# Reading an Antibody Interface on an FeS Cluster Biogenesis Domain-Containing Protein

Target, an FeS cluster biogenesis domain-containing protein from Enterococcus (possibly one domain of it): MLTLEISPEVAKKITDFKGPNERILLDHEDGQGPFVDHAISCQLNPNFSLLFVDQTYTDAELSDYKLKVETNIGPIFLKESATRLLDQDNRLVIEPTYKRVQLKSDGGILAQDIAFVKKSKDTIRG

Starting antibody, heavy chain (H:) then light chain (L:), each numbered sequentially from its own first residue: VH: QVQLKQSDAELVKPGASVKISCKASGYIFIDYRIHWVKQKPEQGLDWIGYIFPYNGKAKYNEKFKDKVTLTADKSSSTASMHLNSLTSEDSAVYFCKRGSSRNGYWGQGTTLTVSS VL: DILMTQSHKFMSTSVGDRVSITCKASQDVSYLLAWYQQKPGRSPKVLIYSADLRHTGVPDRFTGSGSGTDFTLTISNVQSEDLTDYFCQQTFNRPLTFGVGTKLELK

In silico complex, binder last:
């Protein structure tokens, strides 16, 4: 089973950022789903973000995130196409110089700077 | 340049134990797992397991867990595989490899011959 | 354990031909599938990772395709140096199992 280990430092950042009843997605741009950014899909280096999605999004709208990965802090969901960009054993860690969240594996650094992003249809809250 | 240099071929008697080593160079040893693979003549490849030098933890294919012990020595950048209670079924070429398939770094192989 | 089946142990071809080698997984492995080439007496060499991504330095005549359970390595314009062994490996779930291999031979 594909695995994702969350370092204690990243787990704290997630806990501090996460609101109640949010689902956590490890997202990348593949042209699928409700969070597509067509400007980014122009074949640059793939990037990942952690999306914290509230209940204004339905299960049907999130159906592309069908790959469930159990982590030390609970489930995180991915699109199946993410497996092209990941290895079997993956980790979220803090790089020591700038304290950025990195996605790493035995293939090296898979993503340099993982953004934490809230997703809600209630956009007037910012 | 990443290199994995394995120890020389071994000829041993049944019932003995052997240690096959894999000396890593050209990268930060603790950043990557070292996998071990068995290949018998004219047969496929069997994944044995890996050792993660960062924390010293190993994962084993259940098929090999009573046969094999994997270790890593950070100070010498060397991963080792210990095989016990050798039989003729253990005669094979053994490879170490660094990390995932995206990084294609394999040792040269170590031939183990178990013969009475 | 996930069984990886390469249905042909031997395949005959000629230089310049197009050949396709198949690999089937007993369970869904998504895209976590690699293809290796191995010449006699040598270590395996990765050709394709993540089902269809060509490793650095691998000629573009080698193409991987498929996902889930059915995977194909296609060699277009076969060269004499391509007449050797090929095998797949799933990297989705431990143990990380290999196919038994397909030997590509001169017709």
């Amino acid at each position: 089973m594909l695995t994702l280990e969350i370092s204690p430092e990243v787990a704290k950042k997630i806990t501090d950022f996460k609101g109640p009843n949010e689902r956590i997605l490890l997202d990348h741009e593949d042209g699928q789903g409700p969070f597509v950014d067509h400007a980014i899909s122009c074949q640059l280096n793939p990037n990942f973000s952690l999306l914290f999605v509230d209940q204004t999004y339905t299960d049907a709208e999130l159906s592309d995130y069908k790959l469930k990965v159990e982590t030390n802090i609970g489930p995180i969901f991915l699109k199946e196409s993410a497996t092209r960009l990941l290895d079997q054993d993956n980790r979220l860690v803090i790089e020591p110089t700038y304290k950025r969240v990195q996605l790493k594996s035995d293939g090296g650094i898979l993503a340099q700077d993982i953004a934490f992003v809230k997703k809600s249809k209630d956009t007037i809250r910012g | 340049q990443v290199q994995l240099k394995q120890s020389d071929a071994e000829l041993v008697k049944p019932g003995a134990s052997v240690k096959i080593s894999c000396k890593a160079s050209g990268y930060i040893f603790i950043d990557y797992r070292i996998h071990w693979v068995k290949q018998k003549p004219e047969q496929g490849l069997d994944w044995i397991g890996y050792i993660f030098p960062y924390n010293g933890k190993a994962k084993y294919n259940e098929k090999f867990k009573d046969k094999v012990t994997l270790t890593a020595d950070k100070s010498s950048s060397t991963a080792s595989m210990h095989l016990n209670s050798l039989t003729s079924e253990d005669s094979a070429v053994y490879f170490c490899k660094r990390g995932s398939s995206r990084n294609g770094y394999w040792g040269q192989g170590t031939t183990l011959t178990v013969s009475s | 354990d996930i069984l990886m089946t390469q249905s042909h142990k031997f395949m005959s071809t000629s230089v310049g031909d197009r050949v396709s080698i198949t690999c089937k997984a007993s369970q869904d492995v998504s895209y976590l599938l690699a293809w290796y080439q191995q010449k006699p007496g040598r270590s395996p060499k990765v050709l394709i990772y993540s089902a269809d991504l060509r490793h650095t330095g691998v000629p573009d005549r080698f193409t991987g395709s498929g996902s889930g359970t059915d995977f194909t390595l296609t060699i277009s314009n076969v060269q004499s140096e391509d007449l050797t062994d090929y095998f797949c490996q799933q990297t989705f779930n431990r143990p990380l199992t290999f196919g038994v291999g397909t030997k590509l031979e001169l017709k």

Every structure, contact and ranking described here is computed by a model; none has been measured in an experiment.

## Light-chain CDR3 at the target's first residue

The first variant carries the mutation L:phenylalanine 92 to methionine, in the third binding loop of the light chain. It is expected to bind about as strongly as its parent, the starting design, so the parent stays. L:Phe92 meets the target's Met1 through a hydrogen bond between the two backbones, and L:Met92 keeps that bond. Because the bond does not involve the side chain, swapping one nonpolar group for another probably disturbs little.

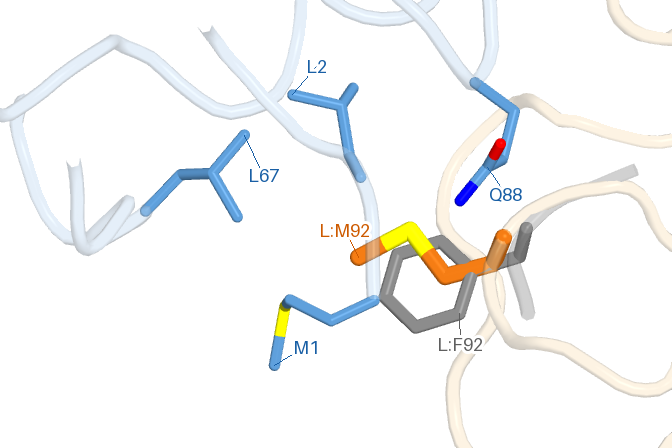
L:phenylalanine 92 to methionine near the target's Met1, Leu2, Leu67 and Gln88, with the old side chain in gray, the new one in orange and target residues in blue. Only one of the repeated predictions is pictured each time, with dashes for its possible hydrogen bonds; only those that persist from model to model count as bonds in the text.

One residue along, the next variant changes L:asparagine 93 to arginine. Again no real difference in binding is predicted, and the starting design remains the parent. The side chain of L:Asn93 hydrogen-bonds to the backbone of the target's Met1. L:Arg93 gives up that bond and lies against Met1 instead, while L:Leu32 gains contact with the target's Leu2. One plausible reading is that the new contacts offset the lost bond.

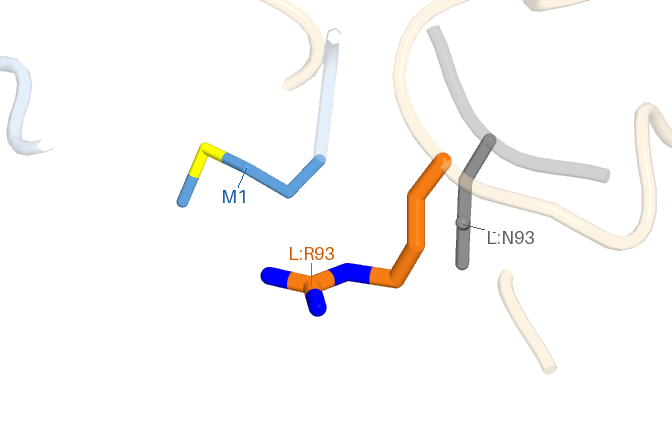
L:asparagine 93 to arginine beside the target's Met1.

## Light-chain CDR1 and CDR2 around Thr83 and Arg84

In the first light-chain loop, a variant replaces L:leucine 32 with methionine. This one is expected to be a stronger binder than the parent, and L:Met32 is carried forward. L:Leu32 sits against the target's Thr83 and Asp87; L:Met32 holds both and also reaches Leu2 and Gln88. In exchange, the neighboring L:Tyr31 loses its packing against Ser81 and Thr83. The longer, flexible methionine side chain may simply cover more of this surface.

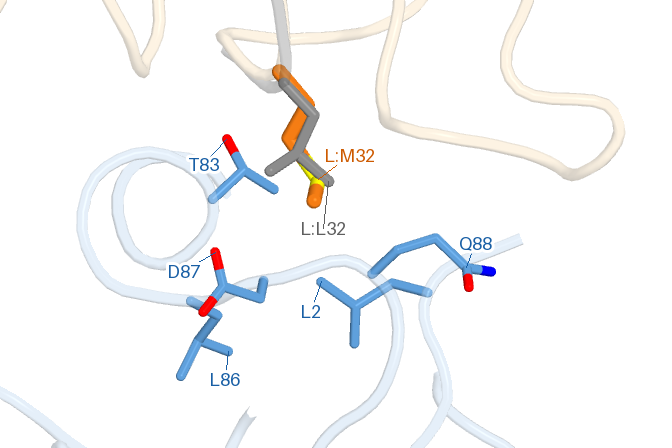
L:leucine 32 to methionine among the target's Leu2, Thr83, Leu86, Asp87 and Gln88.

The next variant makes three mutations together in the second light-chain loop: L:serine 50 to aspartate, L:aspartate 52 to leucine and L:leucine 53 to arginine. It is expected to be a weaker binder, and the parent with L:Met32 is kept. In that parent, the L:Ser50 side chain hydrogen-bonds to the backbone of the target's Arg84, and L:Asp52 forms a salt bridge with the same residue. In the variant, L:Asp50 pairs with Arg91, L:Arg53 pairs with Glu5, and L:Leu52 has no lasting contact. The antibody also settles in a different position on the target. Removing the negative charge that faces Arg84 may contribute, but with three mutations and a shifted pose, no single change can be blamed.

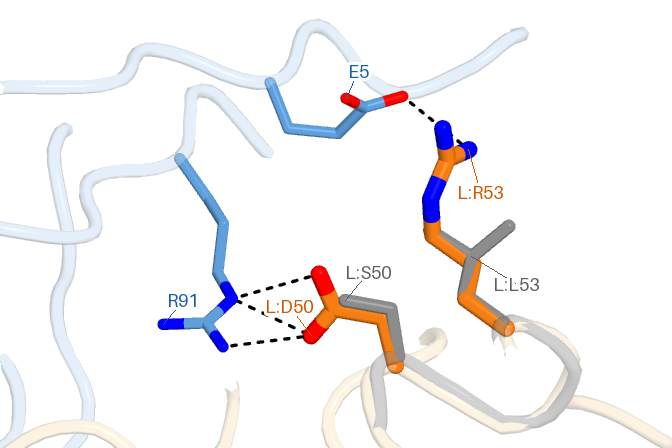
L:serine 50 to aspartate and L:leucine 53 to arginine near the target's Glu5 and Arg91, with the old binder laid onto the new pose.

## Heavy-chain CDR1 at the acidic patch, and light-chain CDR2 at Arg84

Moving to the first heavy-chain loop, a variant changes H:arginine 33 to lysine. The model ranks it below the parent, as a weaker binder, and the mutation is dropped. H:Arg33 forms salt bridges with both Asp89 and Asp106 of the target, despite lying close to the like-charged Arg91. H:Lys33 keeps the salt bridge to Asp89 and the backbone hydrogen bond to Asp106, but loses the salt bridge to Asp106. Nearby, H:Tyr32 loses its contact with Gly108, and H:Asn103 loses a hydrogen bond to the backbone of Asp106. Both side chains are positive, so charge alone does not seem to be enough; arginine's broader charged group may be better suited to serving two acids.

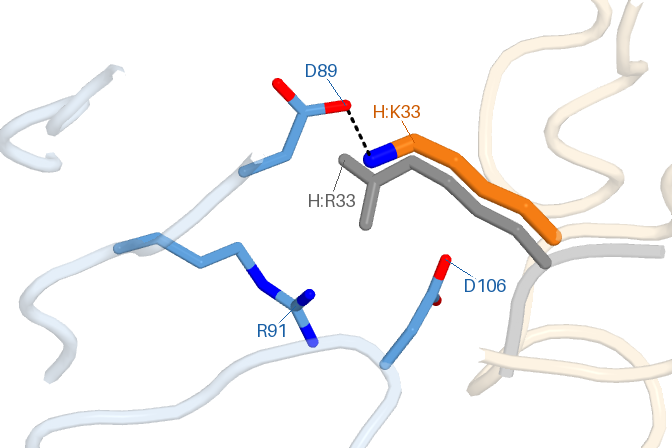
H:arginine 33 to lysine facing the target's Asp89, Arg91 and Asp106.

Back in the second light-chain loop, another variant converts L:serine 50 to threonine. Its expected binding is level with the parent's, so L:Ser50 stays. L:Thr50 still rests against the target's Arg84 but no longer hydrogen-bonds to its backbone. Some heavy-chain contacts disappear too, including the hydrogen bond from H:Tyr50 to Asp89. These losses would suggest a weaker binder, and the contacts do not explain why none is predicted.

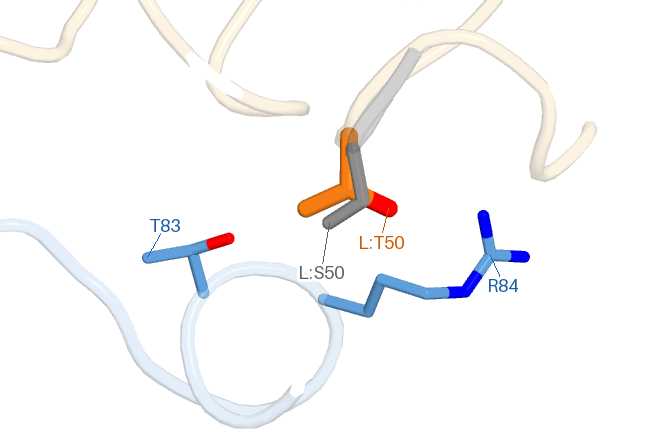
L:serine 50 to threonine near the target's Thr83 and Arg84.

## Light-chain CDR3 at Gln88 and Asp89

Here the mutation is L:arginine 94 to tyrosine. The result is expected to be a stronger binder, and L:Tyr94 joins L:Met32 in the new parent. L:Arg94 hydrogen-bonds to the target's Gln88, lies against it, and forms a salt bridge with Asp89. L:Tyr94 trades the salt bridge for a hydrogen bond to Asp89 and packs against both residues. Elsewhere, H:Asn103 gains contact with Gly107, while H:Tyr50 loses its hydrogen bond to Asp89. An aromatic ring with a polar hydroxyl probably suits this spot because it combines packing with a hydrogen bond, and H:Arg33 still supplies a positive charge to Asp89.

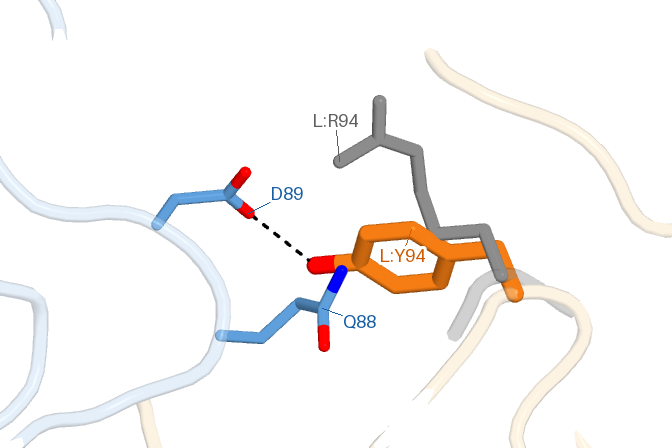
L:arginine 94 to tyrosine beside the target's Gln88 and Asp89.

The following variant combines H:tyrosine 54 to serine, H:glycine 104 to aspartate and L:phenylalanine 92 to tyrosine. Together they are expected to make a stronger binder than the parent, and all three are carried forward. Neither heavy-chain position has a lasting contact with the target before or after. L:Tyr92 keeps what L:Phe92 has in this parent: the backbone bond to Met1, packing against Met1, and a backbone hydrogen bond to Gln88. Meanwhile, H:Tyr32, H:Ser100 and H:Asn103 each lose some packing. The contacts therefore do not account for the gain, and nothing shows which of the three mutations matters.

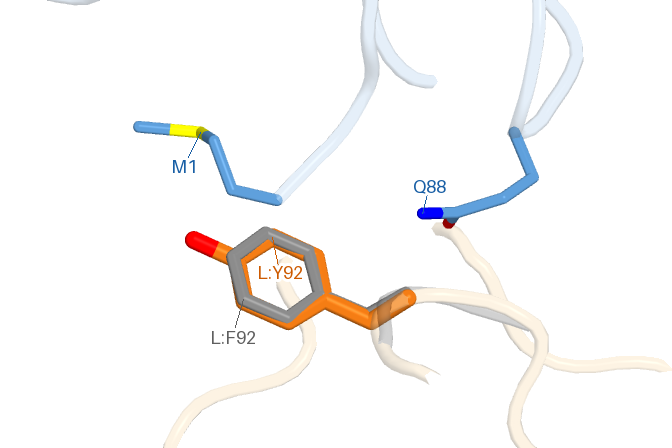
L:phenylalanine 92 to tyrosine near the target's Met1 and Gln88.

## Heavy-chain loops along Asp87, Asp89 and Asp106

H:arginine 33 to lysine now returns, tested in the new parent. Once more a weaker binder is expected, and H:Arg33 stays. As before, lysine keeps its salt bridge to the target's Asp89 but loses the one to Asp106. This time H:Ser100 gains packing on Asp87 and H:Asn103 on Gly107, yet the ranking still falls. The same outcome in two parents strengthens the inference that arginine's ability to engage both acids is useful here.

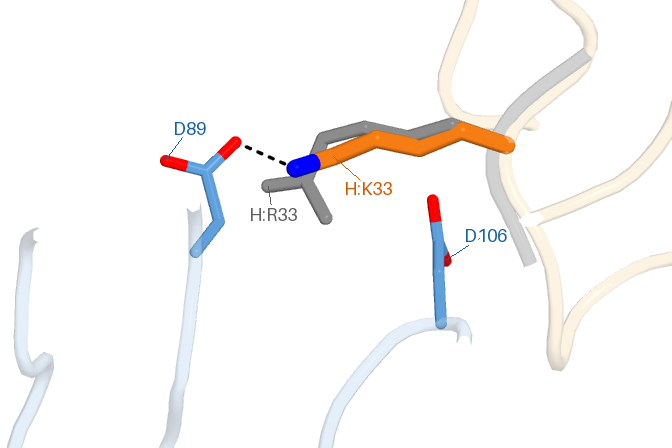
H:arginine 33 to lysine, in the updated parent, near the target's Asp89 and Asp106.

Another variant changes three heavy-chain residues at once: H:tyrosine 50 to lysine, H:glycine 99 to arginine and H:arginine 102 to lysine. It is expected to be a far weaker binder, and none of the three is kept. H:Lys50 gains a salt bridge with the target's Asp89, where H:Tyr50 has only a glancing contact. H:Arg99 merely grazes Asp106, much as H:Gly99 does. The largest change is at position 102. H:Arg102 forms a salt bridge with Asp87, hydrogen-bonds through its side chain to the backbones of Arg84, Leu85 and Leu86, and packs against Leu85 and Gly107; H:Lys102 holds none of this. Losing that anchor is a likely contributor, though the variant does not isolate it.

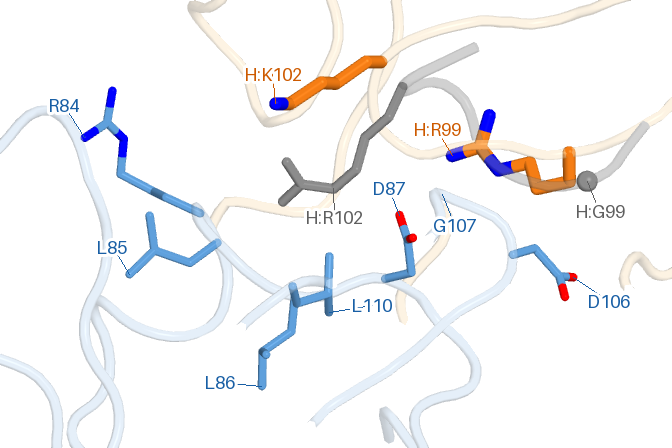
H:arginine 102 to lysine and H:glycine 99 to arginine among the target's Arg84, Leu85, Leu86, Asp87, Asp106, Gly107 and Leu110.

In the first heavy-chain loop, the mutation H:aspartate 31 to tyrosine comes next. The prediction is a weaker binder, so H:Asp31 remains. H:Asp31 forms a salt bridge with the target's Lys104 and a backbone hydrogen bond to Arg91. H:Tyr31 has neither and only brushes Arg91 and Asp106. A neutral ring cannot replace the negative charge opposite lysine, which probably explains at least part of the drop.

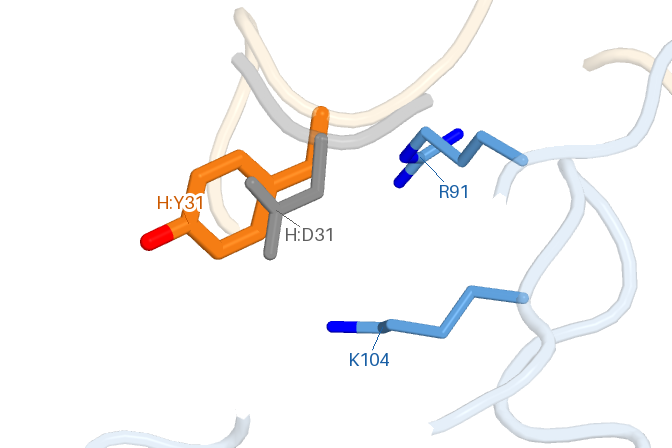
H:aspartate 31 to tyrosine near the target's Arg91 and Lys104.

A variant in the third heavy-chain loop changes H:serine 100 to leucine. It is expected to be a far weaker binder, and the parent is unchanged. H:Ser100 hydrogen-bonds to the target's Asp87 and packs against Asp106. H:Leu100 loses the bond and makes only slight contact with Asp106 and Gly107. A bulky nonpolar side chain that cannot hydrogen-bond is probably a poor match for these acids.

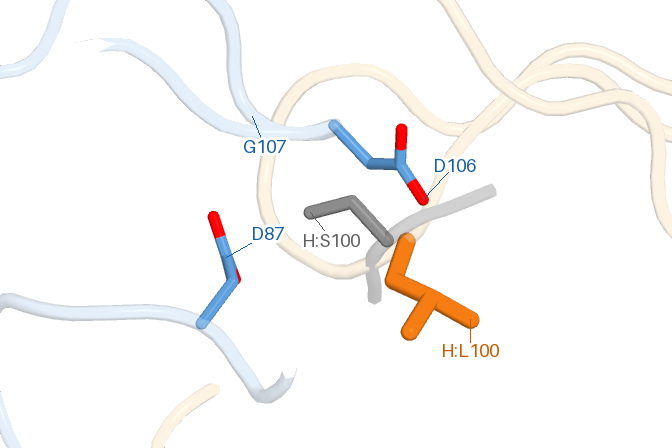
H:serine 100 to leucine near the target's Asp87, Asp106 and Gly107.

## Light-chain CDR2 and CDR1 at the edge and center

L:histidine 55 to tyrosine alters a residue in the second light-chain loop. No meaningful change in binding is predicted, and L:His55 stays. Neither side chain has a lasting contact with the target, which fits the result. H:Arg102 does lose its hydrogen bond to the backbone of Leu86, a loss also seen with H:Tyr31 and H:Leu100. Since the ranking holds here, that loss alone is weak evidence for their declines.

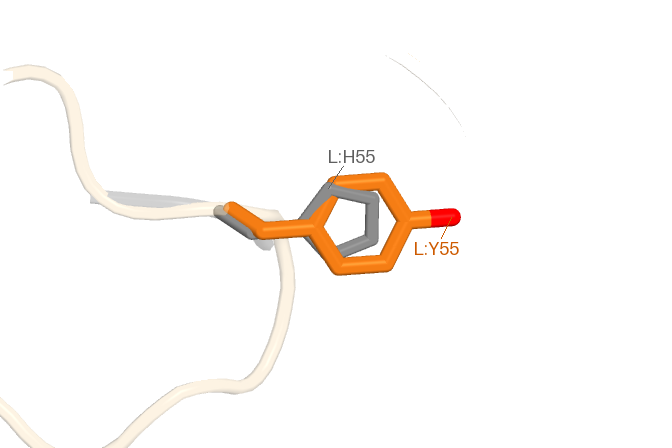
L:histidine 55 to tyrosine, with no target residue close enough to be drawn.

At the center of the light-chain contact, a variant changes L:methionine 32 to phenylalanine. It is expected to be a weaker binder, and L:Met32 is retained. L:Phe32 still packs against the target's Leu2, Thr83 and Asp87 but loses Gln88. L:Ser30 also loses its hydrogen bond to Glu80 and its packing on Thr83, and H:Arg33 loses its salt bridge with Asp89. The rigid ring may fit less well than the flexible methionine.

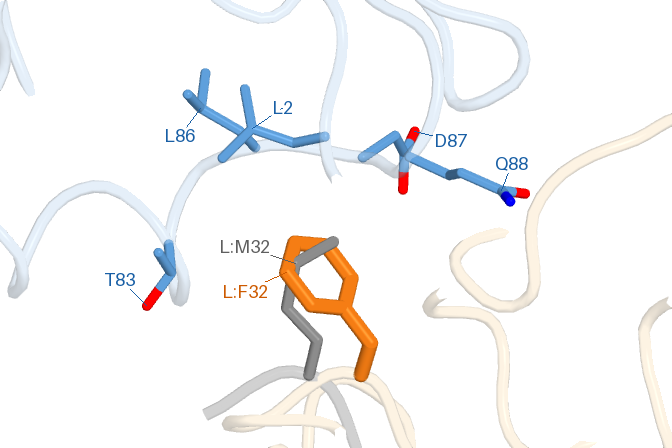
L:methionine 32 to phenylalanine among the target's Leu2, Thr83, Leu86, Asp87 and Gln88.

## The best design

The best design overall is the parent that stands after these comparisons. It carries L:Met32, L:Tyr94, L:Tyr92, H:Ser54 and H:Asp104, and is expected to be a far stronger binder than the starting antibody.

Best design, heavy chain then light chain: VH: QVQLKQSDAELVKPGASVKISCKASGYIFIDYRIHWVKQKPEQGLDWIGYIFPSNGKAKYNEKFKDKVTLTADKSSSTASMHLNSLTSEDSAVYFCKRGSSRNDYWGQGTTLTVSS VL: DILMTQSHKFMSTSVGDRVSITCKASQDVSYMLAWYQQKPGRSPKVLIYSADLRHTGVPDRFTGSGSGTDFTLTISNVQSEDLTDYFCQQTYNYPLTFGVGTKLELK

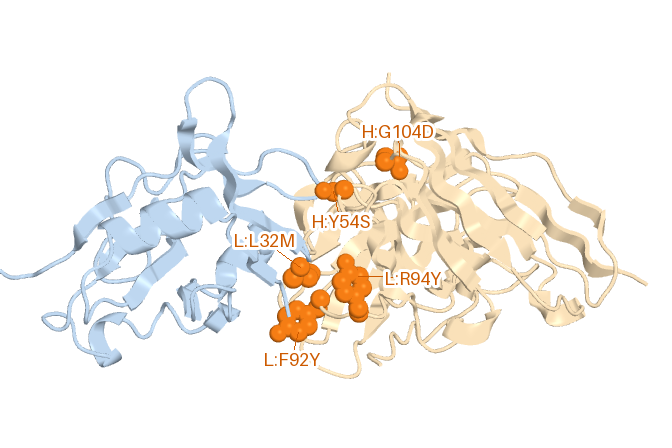
The whole final complex, with the target in pale blue, the binder in pale orange and the side chains that differ from the start shown as orange spheres.

## What this target wants from a binder

The predictions favor a heavy chain that answers the target's charges precisely. Position H:33 wants arginine, which reaches both Asp89 and Asp106; lysine falls short in both parents tested. H:31 wants a negative charge for Lys104, and H:100 a small, polar side chain beside Asp87. Arginine at H:102 looks like a central anchor, although its replacement was tested only alongside other mutations.

On the light chain, position 32 favors a long, flexible, nonpolar side chain: methionine ranks above both leucine and phenylalanine. Position 94 favors tyrosine over arginine, so more positive charge near an acid is not always the better choice. Positions 92 and 93 tolerate the single substitutions tried, and L:Tyr92 belongs to a favorable combination whose benefit cannot be assigned. At L:50, serine and threonine rank alike. Keeping L:Asp52 opposite Arg84 seems prudent, but the evidence comes from a triple mutation that also moves the antibody.

What the predictions advise against is giving up a well-placed charge or hydrogen bond for bulk, or assuming that residues of like charge are interchangeable. Contact changes are a useful guide but an incomplete one, since some rankings here hold steady or improve without a visible reason.